# Mutants of a minibinder against SsrA-binding protein

The target was SsrA-binding protein: MATKAKKQPSAALITNKTARRDYDIRQTYTAGVVLTGAETKSLRTGHGHLKGAFVNIKDHELWLFNATINATNANRNALPEDQQTRARKLLVNKKQLRELVLAKEQGLTIVPLKILTKSRYIKVEIGSAKGLKKYDKRQKLKKRESKIESQRALKLSQH

Starting minibinder: QPFRFTEKDLALMKKYLGKGGIEERENSRDLLRIQIRMLRNSKFPNSPQIQEMIRYLEAQLEIVRERLAEARAEARAAQ

Computed backbone of the complex, before any changes:
């Protein structure tokens, strides 16, 4: 069977799935990110995650903390484990930076929402965010567990 | 280009942290505590770069704590 075997497109949209559970997202921005070649290859093949990642401001620069970019088998030597969570510089324009500084002044944080891996240059969508309180997180988890039990009970009552 | 925390950064972070009301300062404090915990629980917490990031966040937390205490004292004095 000779089909035109294309490599599955590197369509890794890496989403921070916990961000909307943990934060009330206010304003979003698209930022560039300074990466090595190995990191770029890993992200284009979906080798990374944003769980627990956040952004901070230093000297009119943005820095992405605690984002994980994993090595593939092909690039393991170029992306050792201790470099997979390194801080990475984000690139924004002056207006975006001013808005993000104001957000920090209001007690907000900045979180990555997703990594856009389809474009010519990898971008990171970031958002100003208000953290949810501890009891709000517990209530969300309880709702999810209760919803599963309700769905199971509903199915048992079907004719 | 590794992340570095310098003494110049302390003066700059004082310009934008710990503003707003009590609730905003409480939110900042709580978020910084969570972020520091995440770095301490990372895979390589003792690496120099992770420790540098922790030092940076700890400095921010100290500023926010001080300014939260000031806001609470002002609110009590106004009662």
């Amino acid at each position: 069977m000779a089909t035109k075997a294309k490599k599955q497109p590197s369509a890794a949209l890496i989403t921070n799935k916990t961000a909307r559970r943990d934060y009330d997202i206010r304003q979003t921005y698209t930022a560039g990110v300074v990466l090595t070649g190995a990191e770029t290859k890993s992200l284009r093949t979906g080798h990374g995650h944003l769980k627990g990642a956040f952004v901070n401001i230093k000297d009119h620069e943005l820095w992405l903390f605690n984002a994980t970019i994993n090595a593939t088998n092909a690039n393991r030597n170029a992306l050792p484990e201790d470099q997979q969570t390194r801080a990475r510089k984000l690139l924004v324009n002056k207006k975006q930076l001013r808005e993000l500084v104001l957000a920090k002044e209001q007690g907000l944080t900045i979180v990555p929402l997703k990594i856009l891996t389809k474009s010519r240059y990898i971008k990171v969508e970031i958002g100003s965010a208000k953290g949810l309180k501890k009891y709000d997180k517990r209530q969300k988890l309880k709702k999810r567990e209760s919803k599963i039990e309700s769905q199971r009970a509903l199915k048992l009552s079907q004719h | 280009q590794p992340f570095r925390f310098t003494e110049k950064d302390l003066a700059l972070m004082k310009k934008y942290l710990g503003k707003g009301g009590i609730e905003e300062r409480e939110n900042s404090r709580d978020l910084l505590r969570i972020q520091i915990r995440m770095l301490r629980n990372s895979k390589f917490p003792n690496s120099p770069q992770i420790q540098e990031m922790i030092r940076y966040l700890e400095a921010q937390l100290e500023i926010v704590r001080e300014r939260l205490a000031e806001a609470r004292a002002e609110a009590r004095a106004a009662q």

All structures here were computed, and every effect on binding is an estimate from those models, untested by experiment.

## Helices 2 and 3 and the loop after helix 1

The first mutant was E24A, in binder helix 2, where the glutamate had rested against target Q106. Relative to the starting design, predicted affinity was raised, and E24A entered the baseline, the best design so far. The alanine still met Q106, while binder Y16 gained contact with target V101 and binder G20 formed a backbone-to-backbone hydrogen bond with target E105. Trimming the long, charged side chain probably let the two chains settle closer together.

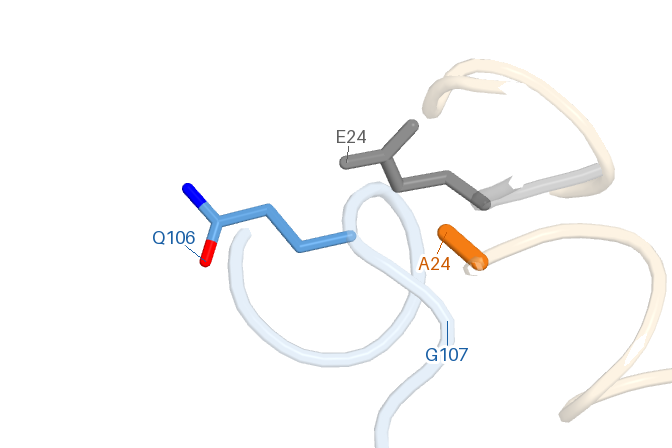
E24A beside target Q106 and G107, with the old side chain in gray, the new one in orange and target residues in blue. The close-ups each come from a single predicted structure, whose polar contacts are dashed; the text counts only contacts that most of the models share.

I50W replaced a helix 3 isoleucine that only grazed target T85. Grafting it onto the baseline loosened the modelled grip on the target, and it was not kept. The tryptophan lay against T85, but the binder shifted, bringing its D9 near the like-charged target D59. The bulky ring may have fitted only at the expense of alignment elsewhere.

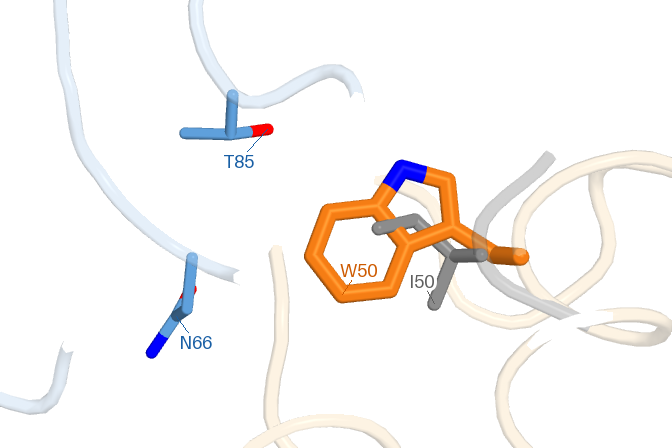
I50W with target N66 and T85.

G20D changed the loop glycine whose backbone was hydrogen-bonded to target E105. This mutant's engagement with the target was predicted to fade, so glycine stayed. The aspartate touched target Q106, but the backbone bond was gone. Glycine allows close approaches and backbone angles that other residues resist, and the bond may have depended on that freedom.

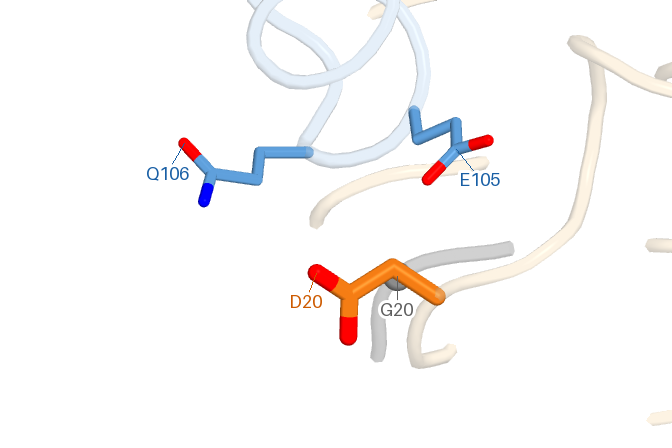
G20D with target E105 and Q106.

## The N-terminal loop

F3Y added a hydroxyl to a loop phenylalanine nestled among target K58, W63, F65 and A87. In the prediction it seemed to hurt binding badly, and it was dropped. The tyrosine held on to K58 and F65 but lost W63 and A87. A hydroxyl needs both room and a hydrogen-bond partner, and this largely nonpolar site probably could not accommodate it.

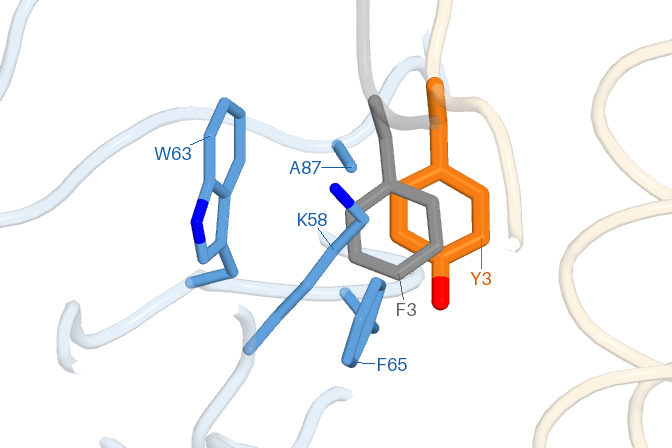
F3Y among target K58, W63, F65 and A87.

F3V put a small, branched side chain in place of the same ring, with its four target neighbors. The model suggested that this greatly hindered recognition of the target, and F3 was retained. Valine made no lasting contact, and binder D9 moved close to the negative target D59. Together, the two mutants implied that the site needed both the reach of a ring and a nonpolar tip.

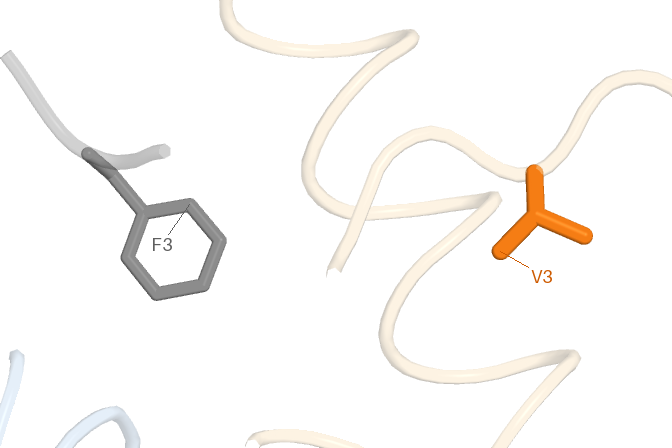
F3V, with the previous binder superimposed on the new pose.

## Along helices 1 and 2

Next came I34D, at a helix 2 isoleucine with no persistent target contact. Computed affinity was neither appreciably raised nor lowered, and the baseline stood. The aspartate made no stable contact either, which probably explained why so different a side chain was tolerated.

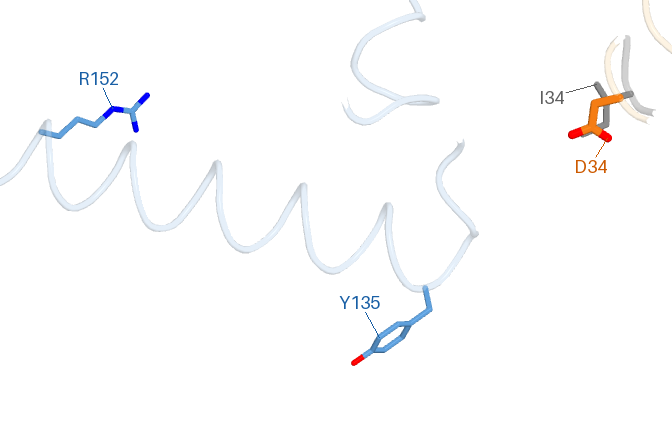
I34D with target Y135 and R152.

D9P replaced a helix 1 aspartate that lay against target K58 and formed a salt bridge with it. Placed on the baseline, it sharply loosened the predicted grip and was rejected. The proline only brushed target D59. Losing the charge pair was a likely cause, though proline, lacking a backbone amide hydrogen, may also have disturbed the helix.

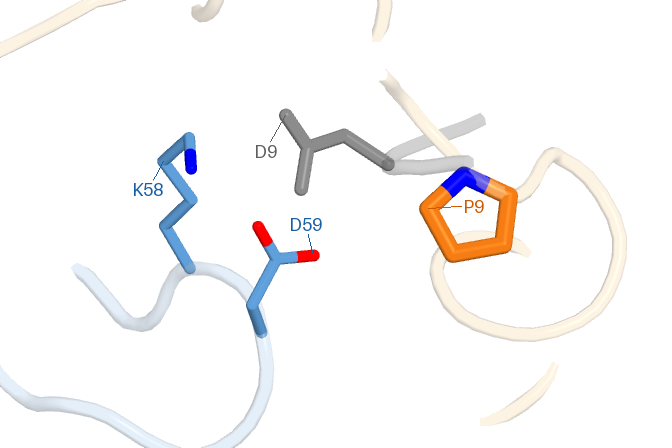
D9P with target K58 and D59.

L12T, also in helix 1, replaced a leucine that leaned on target D59. The mutant's engagement was predicted to intensify, and L12T joined E24A in the baseline. Threonine only skimmed D59. Binder Y16 traded target V101 for K104, while binder R4 lost its backbone hydrogen bond to target K58 and binder K43 its salt bridge with target E81. These contacts did not explain the gain, although a polar group may have suited the acidic neighbor better than leucine did.

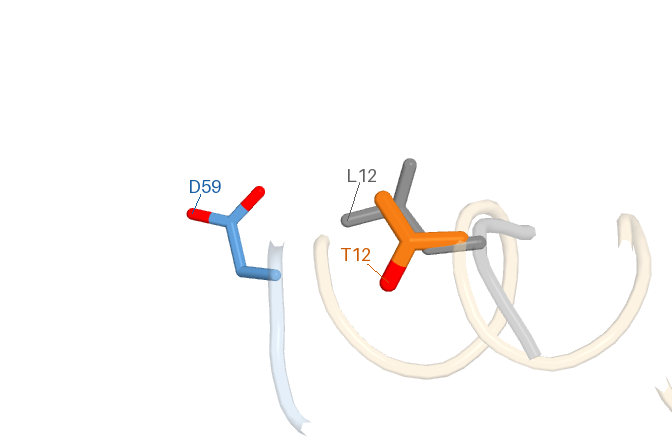
L12T beside target D59.

## Helices 2 and 3 and their connecting loop

Y56F removed the hydroxyl from a helix 3 tyrosine that hydrogen-bonded to the backbone of target I57 and rested on target K58. As modelled, it seemed binding-neutral, and the baseline was unchanged. The phenylalanine gave up the bond but lay against target N56, K58 and F65, so broader packing may have offset the loss.

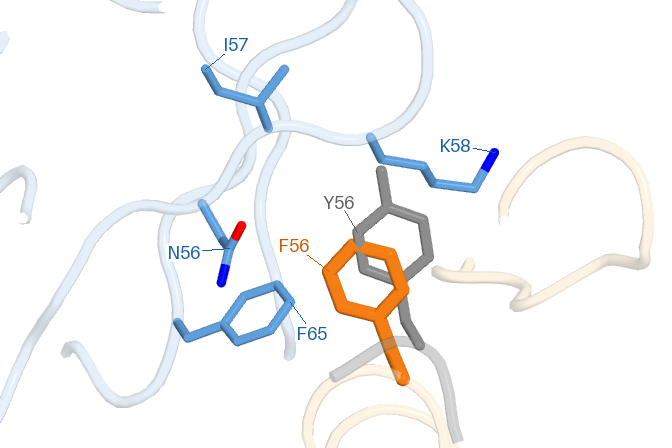
Y56F with target N56, I57, K58 and F65.

N27Q lengthened a helix 2 asparagine that was just within reach of target G107 and K130. The model suggested little effect on recognition, and the mutation was left out. Glutamine settled against K130, but this added contact between flexible, polar side chains was apparently worth little.

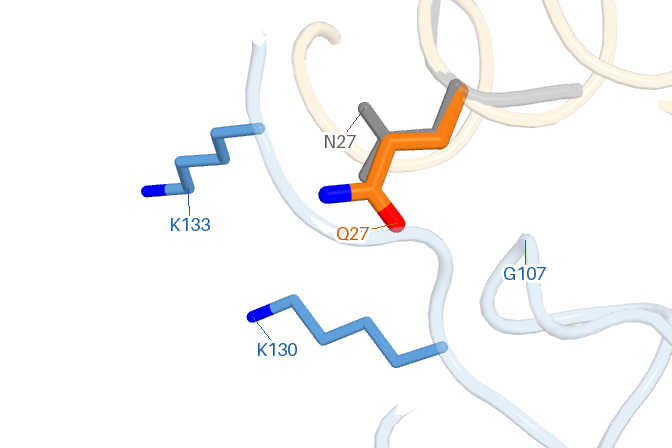
N27Q with target G107, K130 and K133.

F44D altered the loop between helices 2 and 3, where the ring had lain on target E81 and D82. Relative to the baseline, expected affinity was about level, and F44 stayed. The aspartate scarcely reached D82, while binder K43 regained its salt bridge with E81. Either the ring contributed little on this acidic surface, or the bridge made up for it.

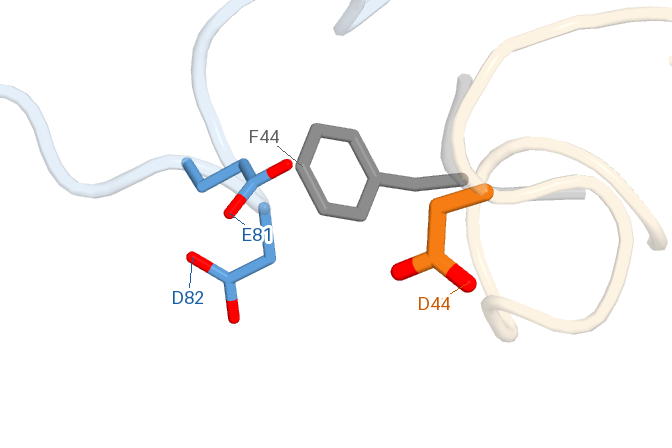
F44D with target E81 and D82.

Y56F/L57V changed adjacent helix 3 residues: the tyrosine that met target I57 and K58, and a leucine seated on target F54 and F65. Grafting the pair onto the baseline improved its predicted grip, and both were carried forward. Binder F56 contacted target N56, K58 and F65, and V57 kept both of the leucine's aromatic partners. Farther away, binder K43 and F44 picked up target Q84, and binder Q49 met target R86, though contacts with target D82 and, through binder K19, E105 were lost.

Since Y56F alone had been neutral, the gain appeared to require L57V, but valine was never tried alone and the two may have cooperated. The shorter side chain possibly let the helix sit more snugly.

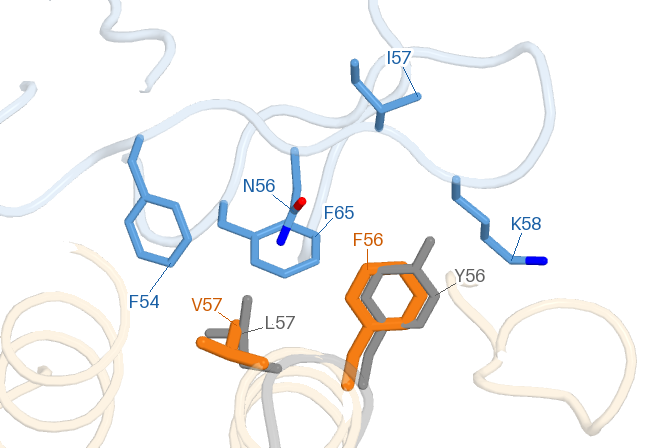
Y56F/L57V with target F54, N56, I57, K58 and F65.

## The binder's N-terminus

Q1R placed a positive side chain at the first residue, where glutamine had lightly touched target W63 and R86. The mutant's engagement was expected to remain steady, and it was not adopted. Arginine formed a salt bridge with target E61 but also approached target K89, so attraction and repulsion may have cancelled.

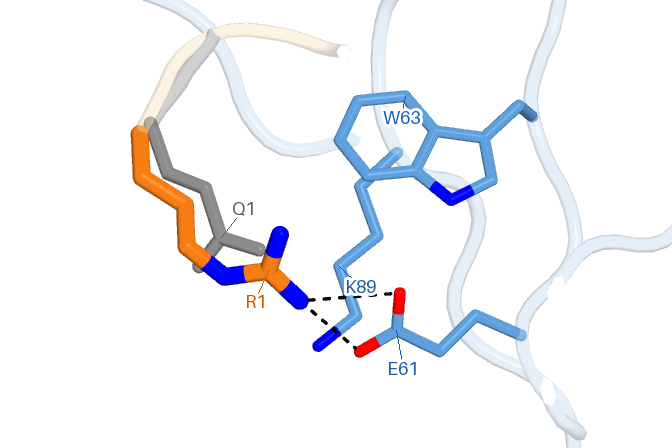
Q1R with target E61, W63 and K89.

Q1E put the opposite charge in place of that same loosely held glutamine. It too seemed binding-neutral in the calculation, and Q1 remained. The glutamate only grazed target W63. Tolerance of either charge suggested that the chain end contributed little.

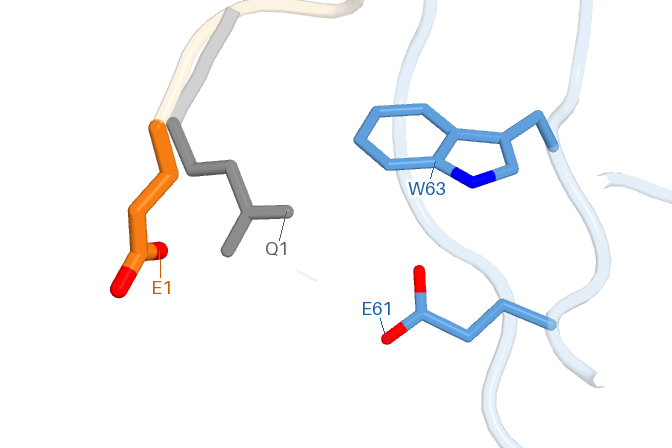
Q1E with target E61 and W63.

## Positions facing charged target residues

E23W replaced a helix 2 glutamate that, in this baseline, made only glancing contact with target K130. The model suggested that recognition was essentially unaffected, and the baseline stood. Tryptophan found no consistent partner on the target, so its large surface presumably went unused.

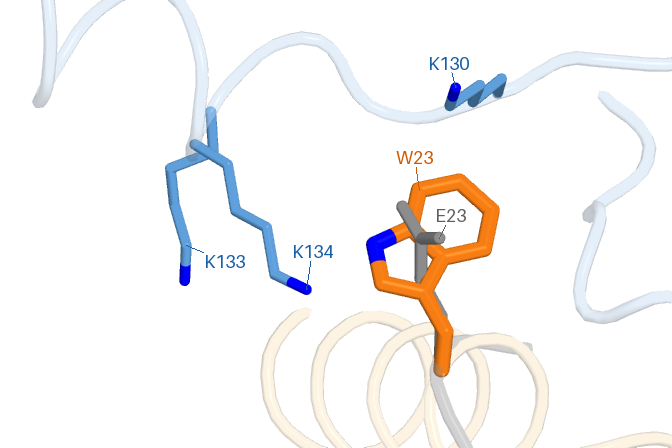
E23W with target K130, K133 and K134.

F44Y added a hydroxyl to the loop ring that now rested on target E81 and Q84. Predicted affinity was neither clearly raised nor lowered, and phenylalanine was kept. Tyrosine touched the same two residues. Unlike the site around binder F3, this polar surface apparently had room for a hydroxyl.

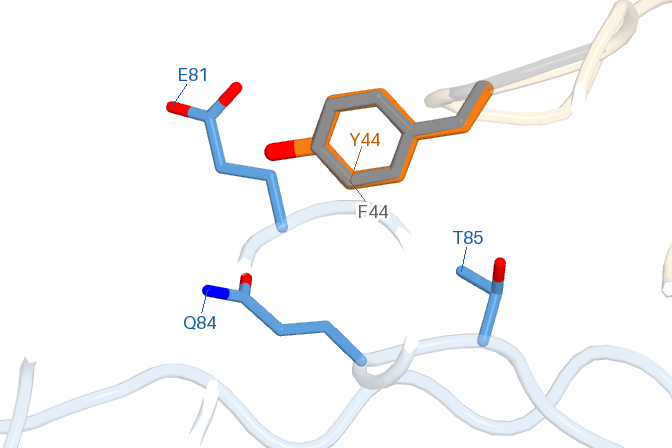
F44Y with target E81, Q84 and T85.

T12Y enlarged the helix 1 threonine that skimmed target D59. Adding it to the baseline left the modelled grip about the same, so threonine stayed. The tyrosine spread across target I57, K58, D59 and H60 and hydrogen-bonded to the H60 backbone. The contacts alone did not explain the flat result; the cost of displacing water from these largely polar residues may have balanced the extra packing.

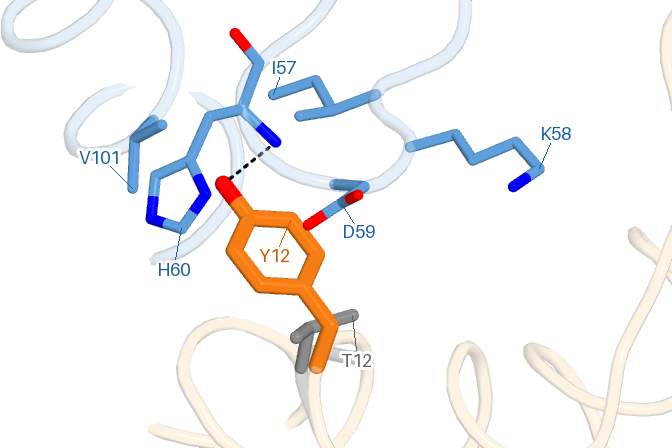
T12Y with target I57, K58, D59, H60 and V101.

## The interface as a whole

The best design overall was L12T/E24A/Y56F/L57V, which had a confidently modelled interface and was predicted to bind far better than the start.

Its sequence: QPFRFTEKDLATMKKYLGKGGIEARENSRDLLRIQIRMLRNSKFPNSPQIQEMIRFVEAQLEIVRERLAEARAEARAAQ

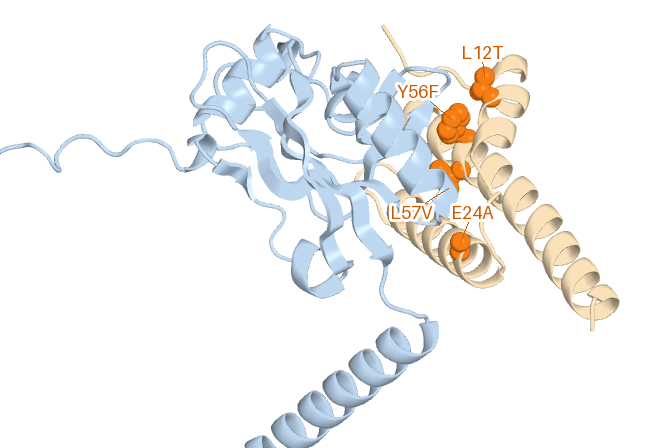
The whole final complex, with the target in pale blue, the binder in pale orange and the side chains that differ from the start as orange spheres.

The predictions favored a binder anchored around target K58 and the aromatic residues F54, W63 and F65. The strongest preferences were for phenylalanine at binder position 3 and for the salt-bridging aspartate at 9, although the latter was compared only with proline. Phenylalanine at 56 with valine at 57 suited the same surface. Near target E105 and Q106, small residues were favored, glycine at binder position 20 and alanine at 24. At 12, threonine did better than leucine, and tyrosine about as well as threonine.

The final model also held hydrogen bonds from binder Y16, Q35 and Q60 to target I57, T109 and N56, respectively, and nonpolar packing by binder L31, M38, L39 and M53, though none of these was varied. Binder positions 1, 23, 27, 34 and 44 tolerated the mutations tried. The predictions argued against a hydroxyl or a short side chain at 3, proline at 9, aspartate at 20 and tryptophan at 50, and against assuming that more contact means tighter binding.